# Tuning a minibinder against a bacterial thioesterase

The target is a thioesterase superfamily protein from Pseudomonadota, or possibly one domain of it.

Target sequence: MENRKHIHTTRIAMRWGDMDALGHVNNTVYFRYMEQARIEWLLQIGSDFDSRHGPVLVNAQCSFLRQLKYPCEVEVKSYIGAVGRSSFEASYEIRRADLPEVVFAEGTAKIVWVDFDLEKSIPLPEDLRQLLTNPAPVA

Starting binder: GTVTITLSVEKDENGNWVPVAEVEYEDPDYDYYFNFPYYLYYFDDDDDLHLAPVYVSVYLKKKN

Backbone model:
Amino acid sequence: MENRKHIHTTRIAMRWGDMDALGHVNNTVYFRYMEQARIEWLLQIGSDFDSRHGPVLVNAQCSFLRQLKYPCEVEVKSYIGAVGRSSFEASYEIRRADLPEVVFAEGTAKIVWVDFDLEKSIPLPEDLRQLLTNPAPVA
Amino acid sequence: GTVTITLSVEKDENGNWVPVAEVEYEDPDYDYYFNFPYYLYYFDDDDDLHLAPVYVSVYLKKKN
């Protein structure tokens, strides 16, 4: 059993267009909420990624527990699990900001650091590795 | 029950790398719809990086 570390909380103002004709947030959009949370955290910690070196997504999962509907402020809590040489595993809890005790969806992602010119994985930058293993307190 | 969608890129029986959207469910509590392009990266047998567009259309009916 791995103890995951809470690293970031992202607030996202849901847009009307996040819903589909079924009257709730389209299931694809949950993956974009998790992506937004992931990028926001990386930018916040000053991760040095650009058009050559940076993160890519190699798999993702989402379990849908309750439906989200507009209007809503979405809260995504991000956690870090396993950290490898070139990769890390993240997990996410998607909630309403006004109902923090209820988890609406859970997700995971595997992220690999790459050199886009060489088209190969590369080691996680050392400063990123340190933050993944010793995350700053969540503000 | 709970619906889970897993997105990955896997090697099929013919050696081709294919995007996969695996849907696990039991008696869905809601109608579920997933129908948008998405993309993932994968590494081939030589560890070269590739982009795989995932085009998935899934519709699950609520259980009565």

All structures and binding changes here are computational predictions rather than measurements.

## The first strand and the target's strands

What does the swap T2P do to the binder's first strand, where T2 rests against target L65? It is predicted to be tolerated, and the starting design remains the incumbent, the best so far. Proline only grazes target F64 and L65, while binder F34 trades target T28 and F31 for F64. The threonine's contact probably contributes little.

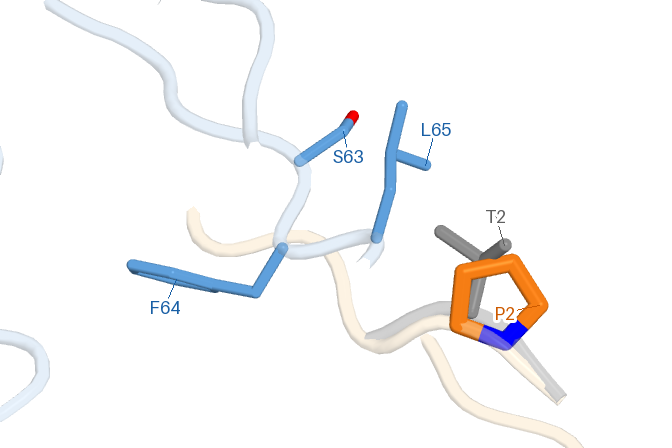
T2P beside target S63, F64 and L65, with the old side chain gray, the new one orange and target residues blue. Here and below, any dashes link polar atoms that lie close in one sampled model; the description keeps to bonds found in a majority of the models.

How does L7N fare, given that binder L7 leans on target F31 and shares a backbone hydrogen bond with target A60? Predicted binding is much weaker. Asparagine keeps that bond and adds one to target N59, but the F31 contact disappears, and binder F34 loses target T28 and F31. A small polar amide is likely a poor substitute for leucine against an aromatic ring.

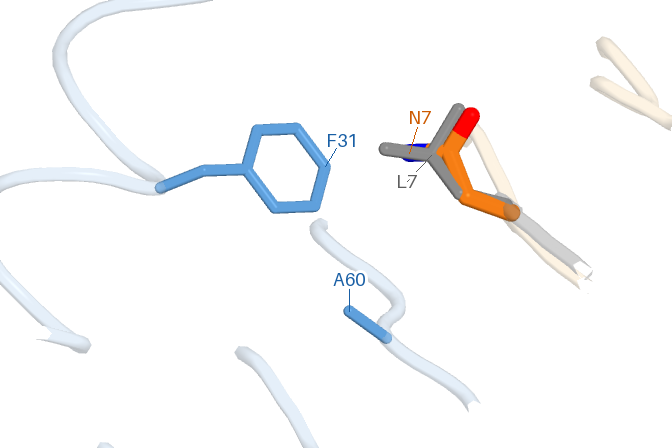
L7N with target F31 and A60.

What happens when D31G, Y41K and F43Y come together? Binder D31 skims target L22 and H24, Y41 touches target V56 and F116 while pairing with the L57 backbone, and F43 covers target V112, V114 and S121. This step ranks far lower. The binder cannot be placed reliably, so contacts offer no explanation, though added charge and polarity may suit this largely nonpolar patch poorly.

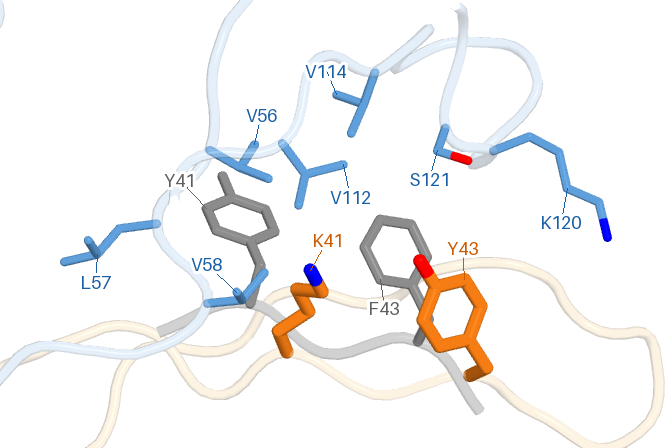
Y41K and F43Y, laid onto the earlier design's pose, near target V56, L57, V112 and V114.

And if I5L is paired with F43N? Binder I5 meets target F64 and bonds to the C62 backbone, while F43 sits on target V112, V114 and S121. The modelled interaction gets much weaker, and no trustworthy bound arrangement emerges. Taking a large hydrophobic ring away from the valines is a plausible cause, but this step cannot separate the swaps.

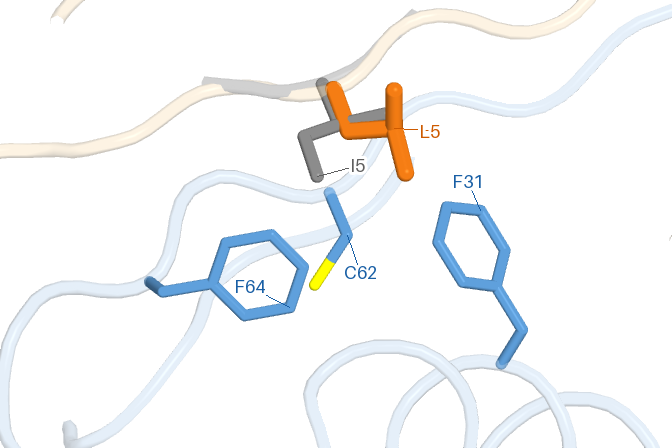
I5L with target F31, C62 and F64.

## The third strand and the surface around target F64

What comes of Y32H, at a binder position where tyrosine lies against target F64? Predicted binding is stronger, and the variant becomes the incumbent. Histidine keeps the F64 contact and also touches and hydrogen-bonds to target N27, while neighboring binder Y33 gains a backbone-to-backbone bond with N27. The smaller ring probably suits a spot that offers both an aromatic face and a polar partner.

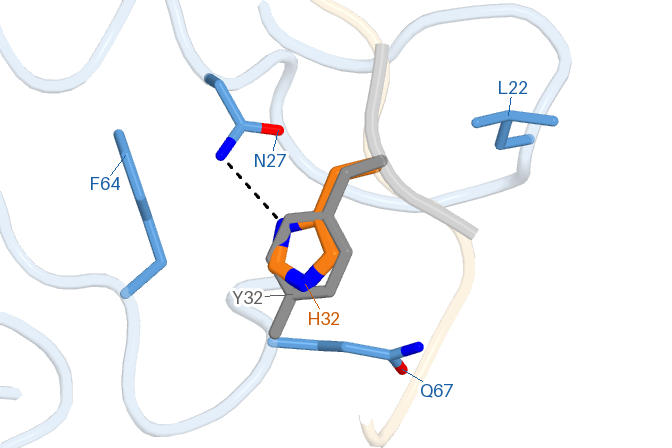
Y32H among target L22, N27, F64 and Q67.

With binder T2 now touching target S63 and L65, what is the effect of T2R? The ranking hardly moves, so threonine stays. Arginine retains those contacts, hydrogen-bonds to S63 and forms a salt bridge with target E106, while binder Y33 loses a bond to target N27. Such polar additions may barely repay the cost of shedding water and ordering a long side chain.

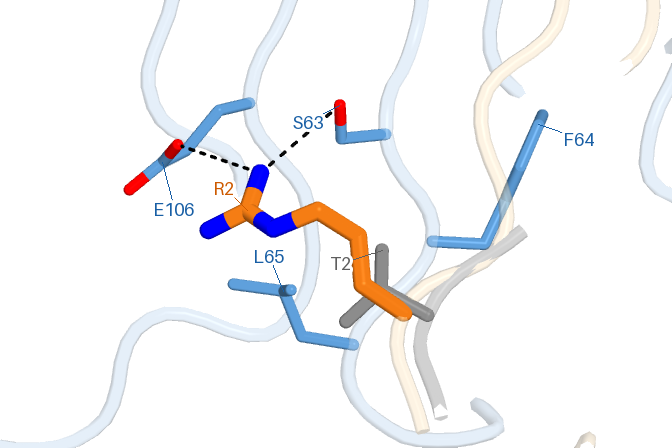
T2R with target S63, F64, L65 and E106.

How does the design respond to Y41E with F43L? Binder Y41 lies on target V56 and F116, and F43 on target V112, V114 and S121. The pair is expected to hurt. Glutamate keeps V56 and the backbone bond to target L57 but gives up F116, and leucine no longer reaches V114. Either a charge beside V56 or thinner coverage of the valines could be responsible.

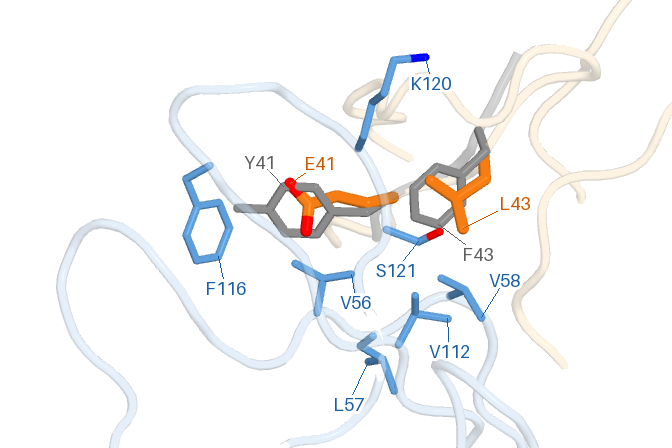
Y41E and F43L near target V56, L57, V112, F116 and S121.

What about H32S with Y38H, where binder H32 engages target N27 and F64, and Y38 rests on target F31 and L57? This step ranks lower. Serine preserves the hydrogen bond to N27 but loses F64, and the new histidine only brushes target E35 and L57. Both swaps shrink the nonpolar contact surface, which likely explains the decline.

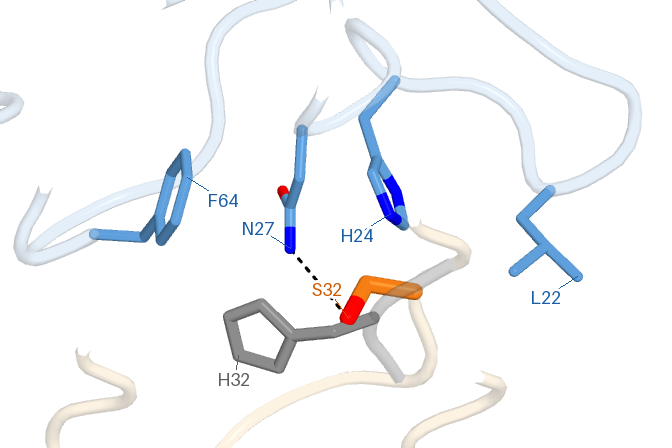
H32S with target L22, H24, N27 and F64.

Where does the combination L7Q, Y38E and D47E lead? Binder L7 and Y38 both contact target F31, Y38 also meets target L57, and D47 only skirts target E119 and K120. It is predicted to be severely damaging. With no dependable pose to inspect, one can only suspect that polar and charged groups are unwelcome around F31.

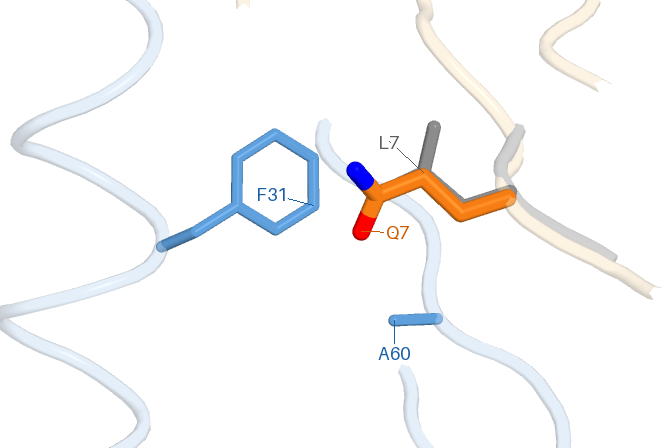
L7Q beside target F31 and A60.

What do N35Q, F36Y and D47S do together? Binder F36 rests on target T28, which N35 just grazes, and D47 lies at the fringe of target E119 and K120. The modelled interaction gets weaker. Binder Q35 gains a backbone hydrogen bond with T28, but Y36 scarcely reaches that residue, and S47 stays peripheral. Looser packing at position 36 may contribute, though no swap is isolated.

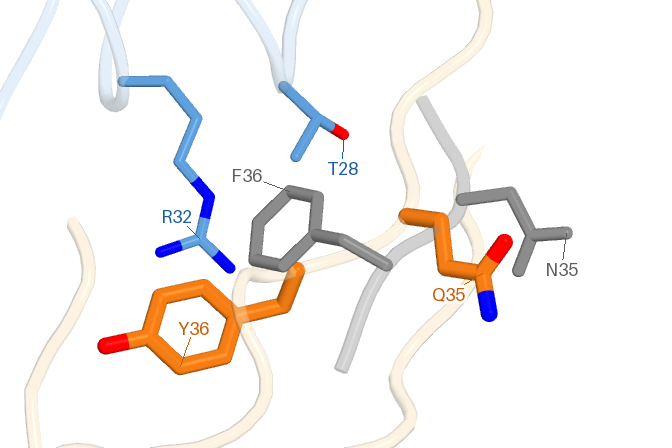
F36Y and N35Q near target T28 and R32.

How do P37S and Y41S affect the third strand? Binder P37 has only a glancing contact with target R32, while Y41 touches target V56 and F116 and pairs with the L57 backbone. The swaps are predicted to be advantageous, and both join Y32H in the incumbent.

Binder S37 makes no lasting target contact, and S41 keeps V56 and the backbone pairing without reaching F116. Elsewhere, binder F34 gains target F64 and L40 gains target N59, although Y33 loses its bonds to target N27. The ring at position 41 appears dispensable, and the serines may let the strand settle better, since proline restricts backbone shape. Neither swap can take the credit alone.

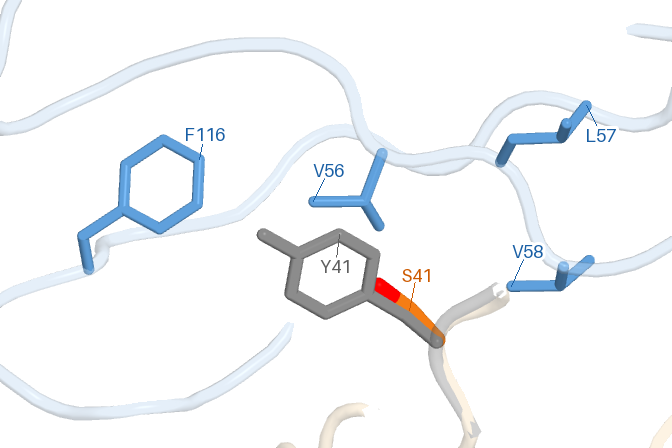
Y41S with target V56, L57, V58 and F116.

## Target F31, the valine patch and the bordering loops

What follows from I5L plus F43Y? Binder I5 now touches target F31 and F64, and F43 still covers target V112, V114 and S121. Predicted binding is weaker. Leucine keeps F31 but loses F64, and tyrosine exchanges V114 for target K120. The added hydroxyl may pull the ring off its hydrophobic seat, though the leucine could also play a part.

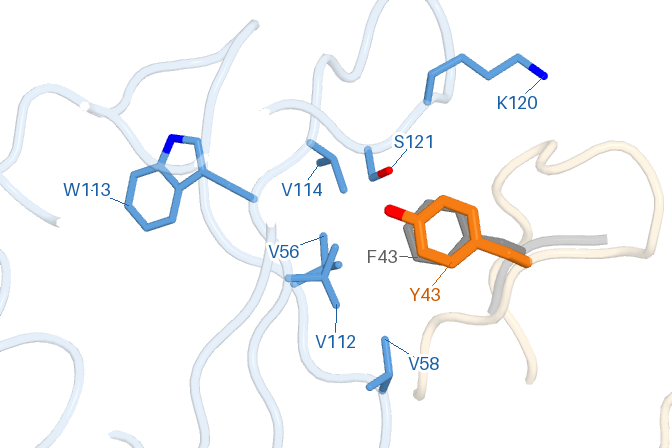
F43Y near target V112, V114, K120 and S121.

How does L7I work out alongside Y30E? Binder L7 contacts target F31, and Y30, in a loop, spreads across target H24, R66 and Q67. The variant ranks lower. Isoleucine holds F31 and adds packing against target A60, whereas glutamate retains only a faint touch on H24, and binder D31 loses its bond there. The diminished loop contact seems the likelier cause, without clearing isoleucine.

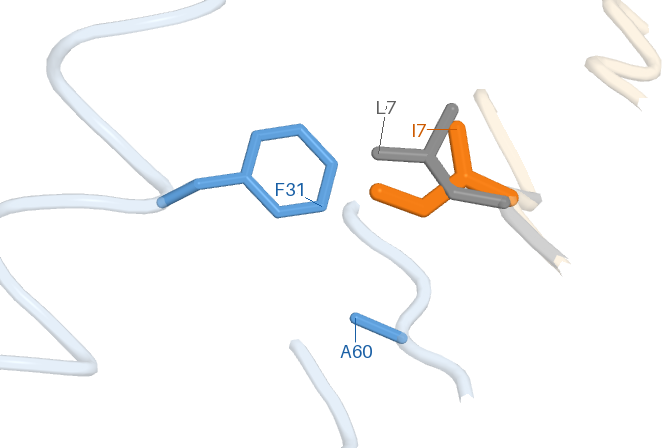
L7I with target F31 and A60.

What does Y33E change, given that binder Y33 holds target N26 through a backbone hydrogen bond? Predicted binding is about the same, and the incumbent keeps its tyrosine. The bond is no longer seen, and glutamate sits near the like charge of target D20. These contacts do not explain the neutral result, though water may screen the repulsion.

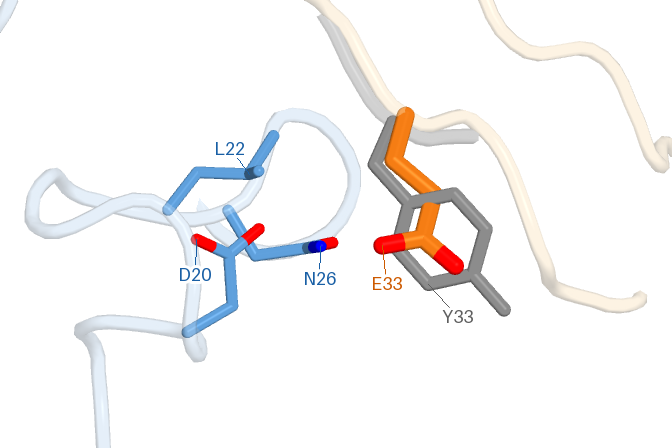
Y33E near target D20, L22 and N26.

What happens with T2K, where binder T2 lies against target S63 and L65? The swap is predicted to be tolerated, but it brings no clear gain and is not kept. Lysine touches only L65. As with proline and arginine, the interface seems to depend little on this side chain.

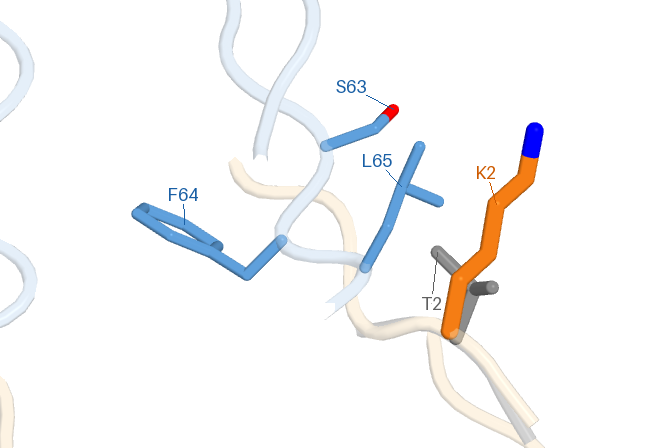
T2K beside target S63, F64 and L65.

How does L7R play out, replacing the binder leucine that sits on target F31? It is expected to hurt badly. Arginine still touches F31 and keeps the backbone bond to target A60, but binder Y38 loses F31, and binder H32 and F34 both lose target F64. A long, charged side chain probably disturbs the surrounding hydrophobic cluster even while preserving its own contacts.

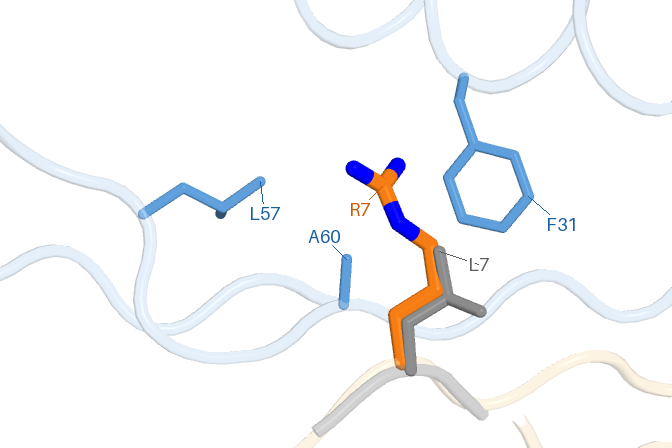
L7R with target F31, L57 and A60.

What is the result of T4E, Y30W and F43Y? Binder T4 contacts target Q61 and S63, Y30 lies across target H24, R66 and Q67, and F43 covers target V112, V114 and S121. The modelled interaction gets far weaker. Glutamate adds a hydrogen bond to Q61, and tryptophan extends onto target F64 and L65. However, tyrosine again misses V114, binder T2 loses its contacts, and binder T6 loses its bond to Q61. The larger side chains may crowd the first strand, compounding a poorer fit at position 43.

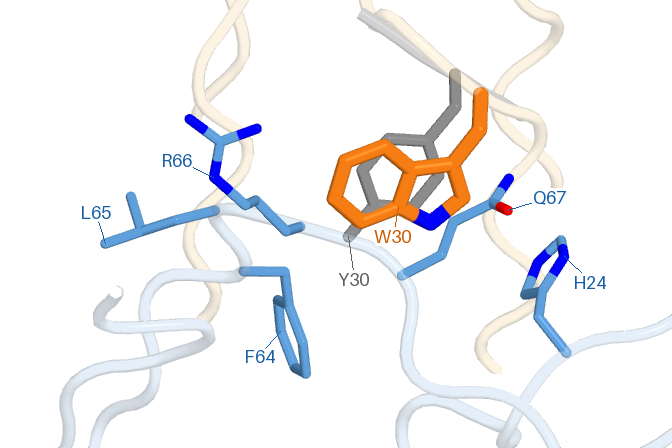
Y30W among target H24, F64, L65, R66 and Q67.

## The first and fourth strands

What do L7N, Y38H and L49F produce? Binder L7 and Y38 share target F31, Y38 also meets target L57, and L49 lies on target V114, F116 and E119. This step ranks far lower. Phenylalanine keeps the contacts of L49 and adds target V56, but neither N7 nor H38 holds F31. Uncovering that ring is the likely cause, consistent with L7N on its own.

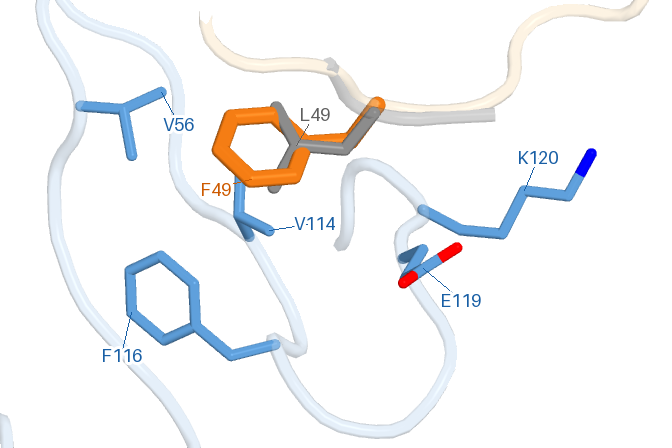
L49F near target V56, V114, F116 and E119.

How do T2K, I5L and D47G fare together? Binder T2 touches target S63 and L65, I5 meets target F31 and F64, and D47 hardly reaches target E119 and K120. Predicted binding is stronger, and all three swaps enter the incumbent.

Lysine keeps S63 and L65, leucine retains F31 and the backbone bond to target C62 but loses F64, and glycine remains peripheral. Binder L40 gains target V58, while H32 loses target F64. These shifts do not clearly explain the gain. Glycine might ease the turn into the fourth strand, but it is never tested alone. T2K by itself is neutral, and I5L otherwise appears only with swaps at binder F43.

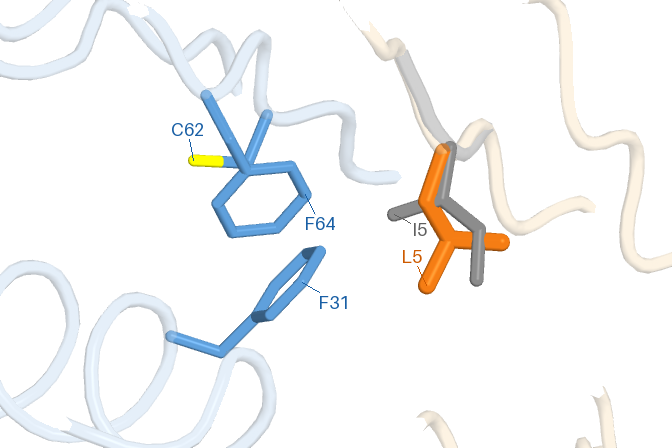
I5L beside target F31, C62 and F64.

## The whole interface

The best design overall carries T2K, I5L, Y32H, P37S, Y41S and D47G. It ranks far higher than the start, and its interface is predicted with confidence.

Final binder: GKVTLTLSVEKDENGNWVPVAEVEYEDPDYDHYFNFSYYLSYFDDDGDLHLAPVYVSVYLKKKN

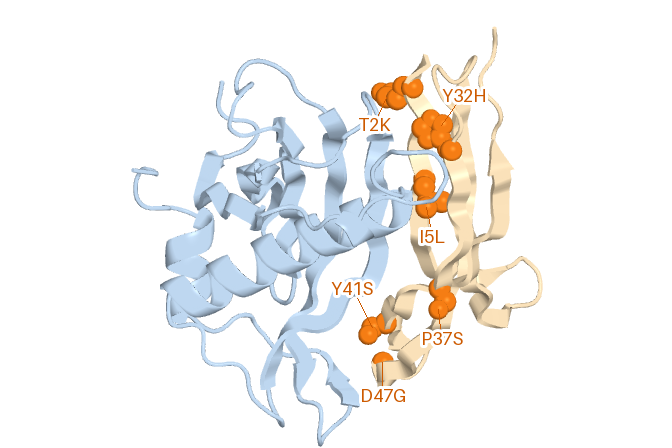
The final complex, with the target pale blue, the binder pale orange and side chains that differ from the start as orange spheres.

What does this target want from a binder? The predictions favor strands that pair with its backbone: binder positions 3, 5 and 7 with target F64, C62 and A60, position 41 with target L57, and position 49 with target E119. Binder D48 adds a salt bridge to target K120, though its importance is untested.

On that framework, they favor hydrophobic cover for target F31, most clearly from leucine at position 7, supported by binder L5 and Y38. Phenylalanine at 43 appears to suit target V112 and V114, and tyrosine at 30 the target loops around H24 and Q67, although the evidence for positions 30, 38 and 43 comes only from combined swaps. Histidine at 32, hydrogen-bonded to target N27, is the one predicted gain traced to a single swap. Serines at 37 and 41 are favored as a pair, and position 2 accepts varied side chains.

The predictions argue against polar or charged residues at position 7 and, less directly, against charge at 41 or replacing the rings at 30, 38 and 43. They also give little reward to extra contacts when the existing hydrophobic packing suffers.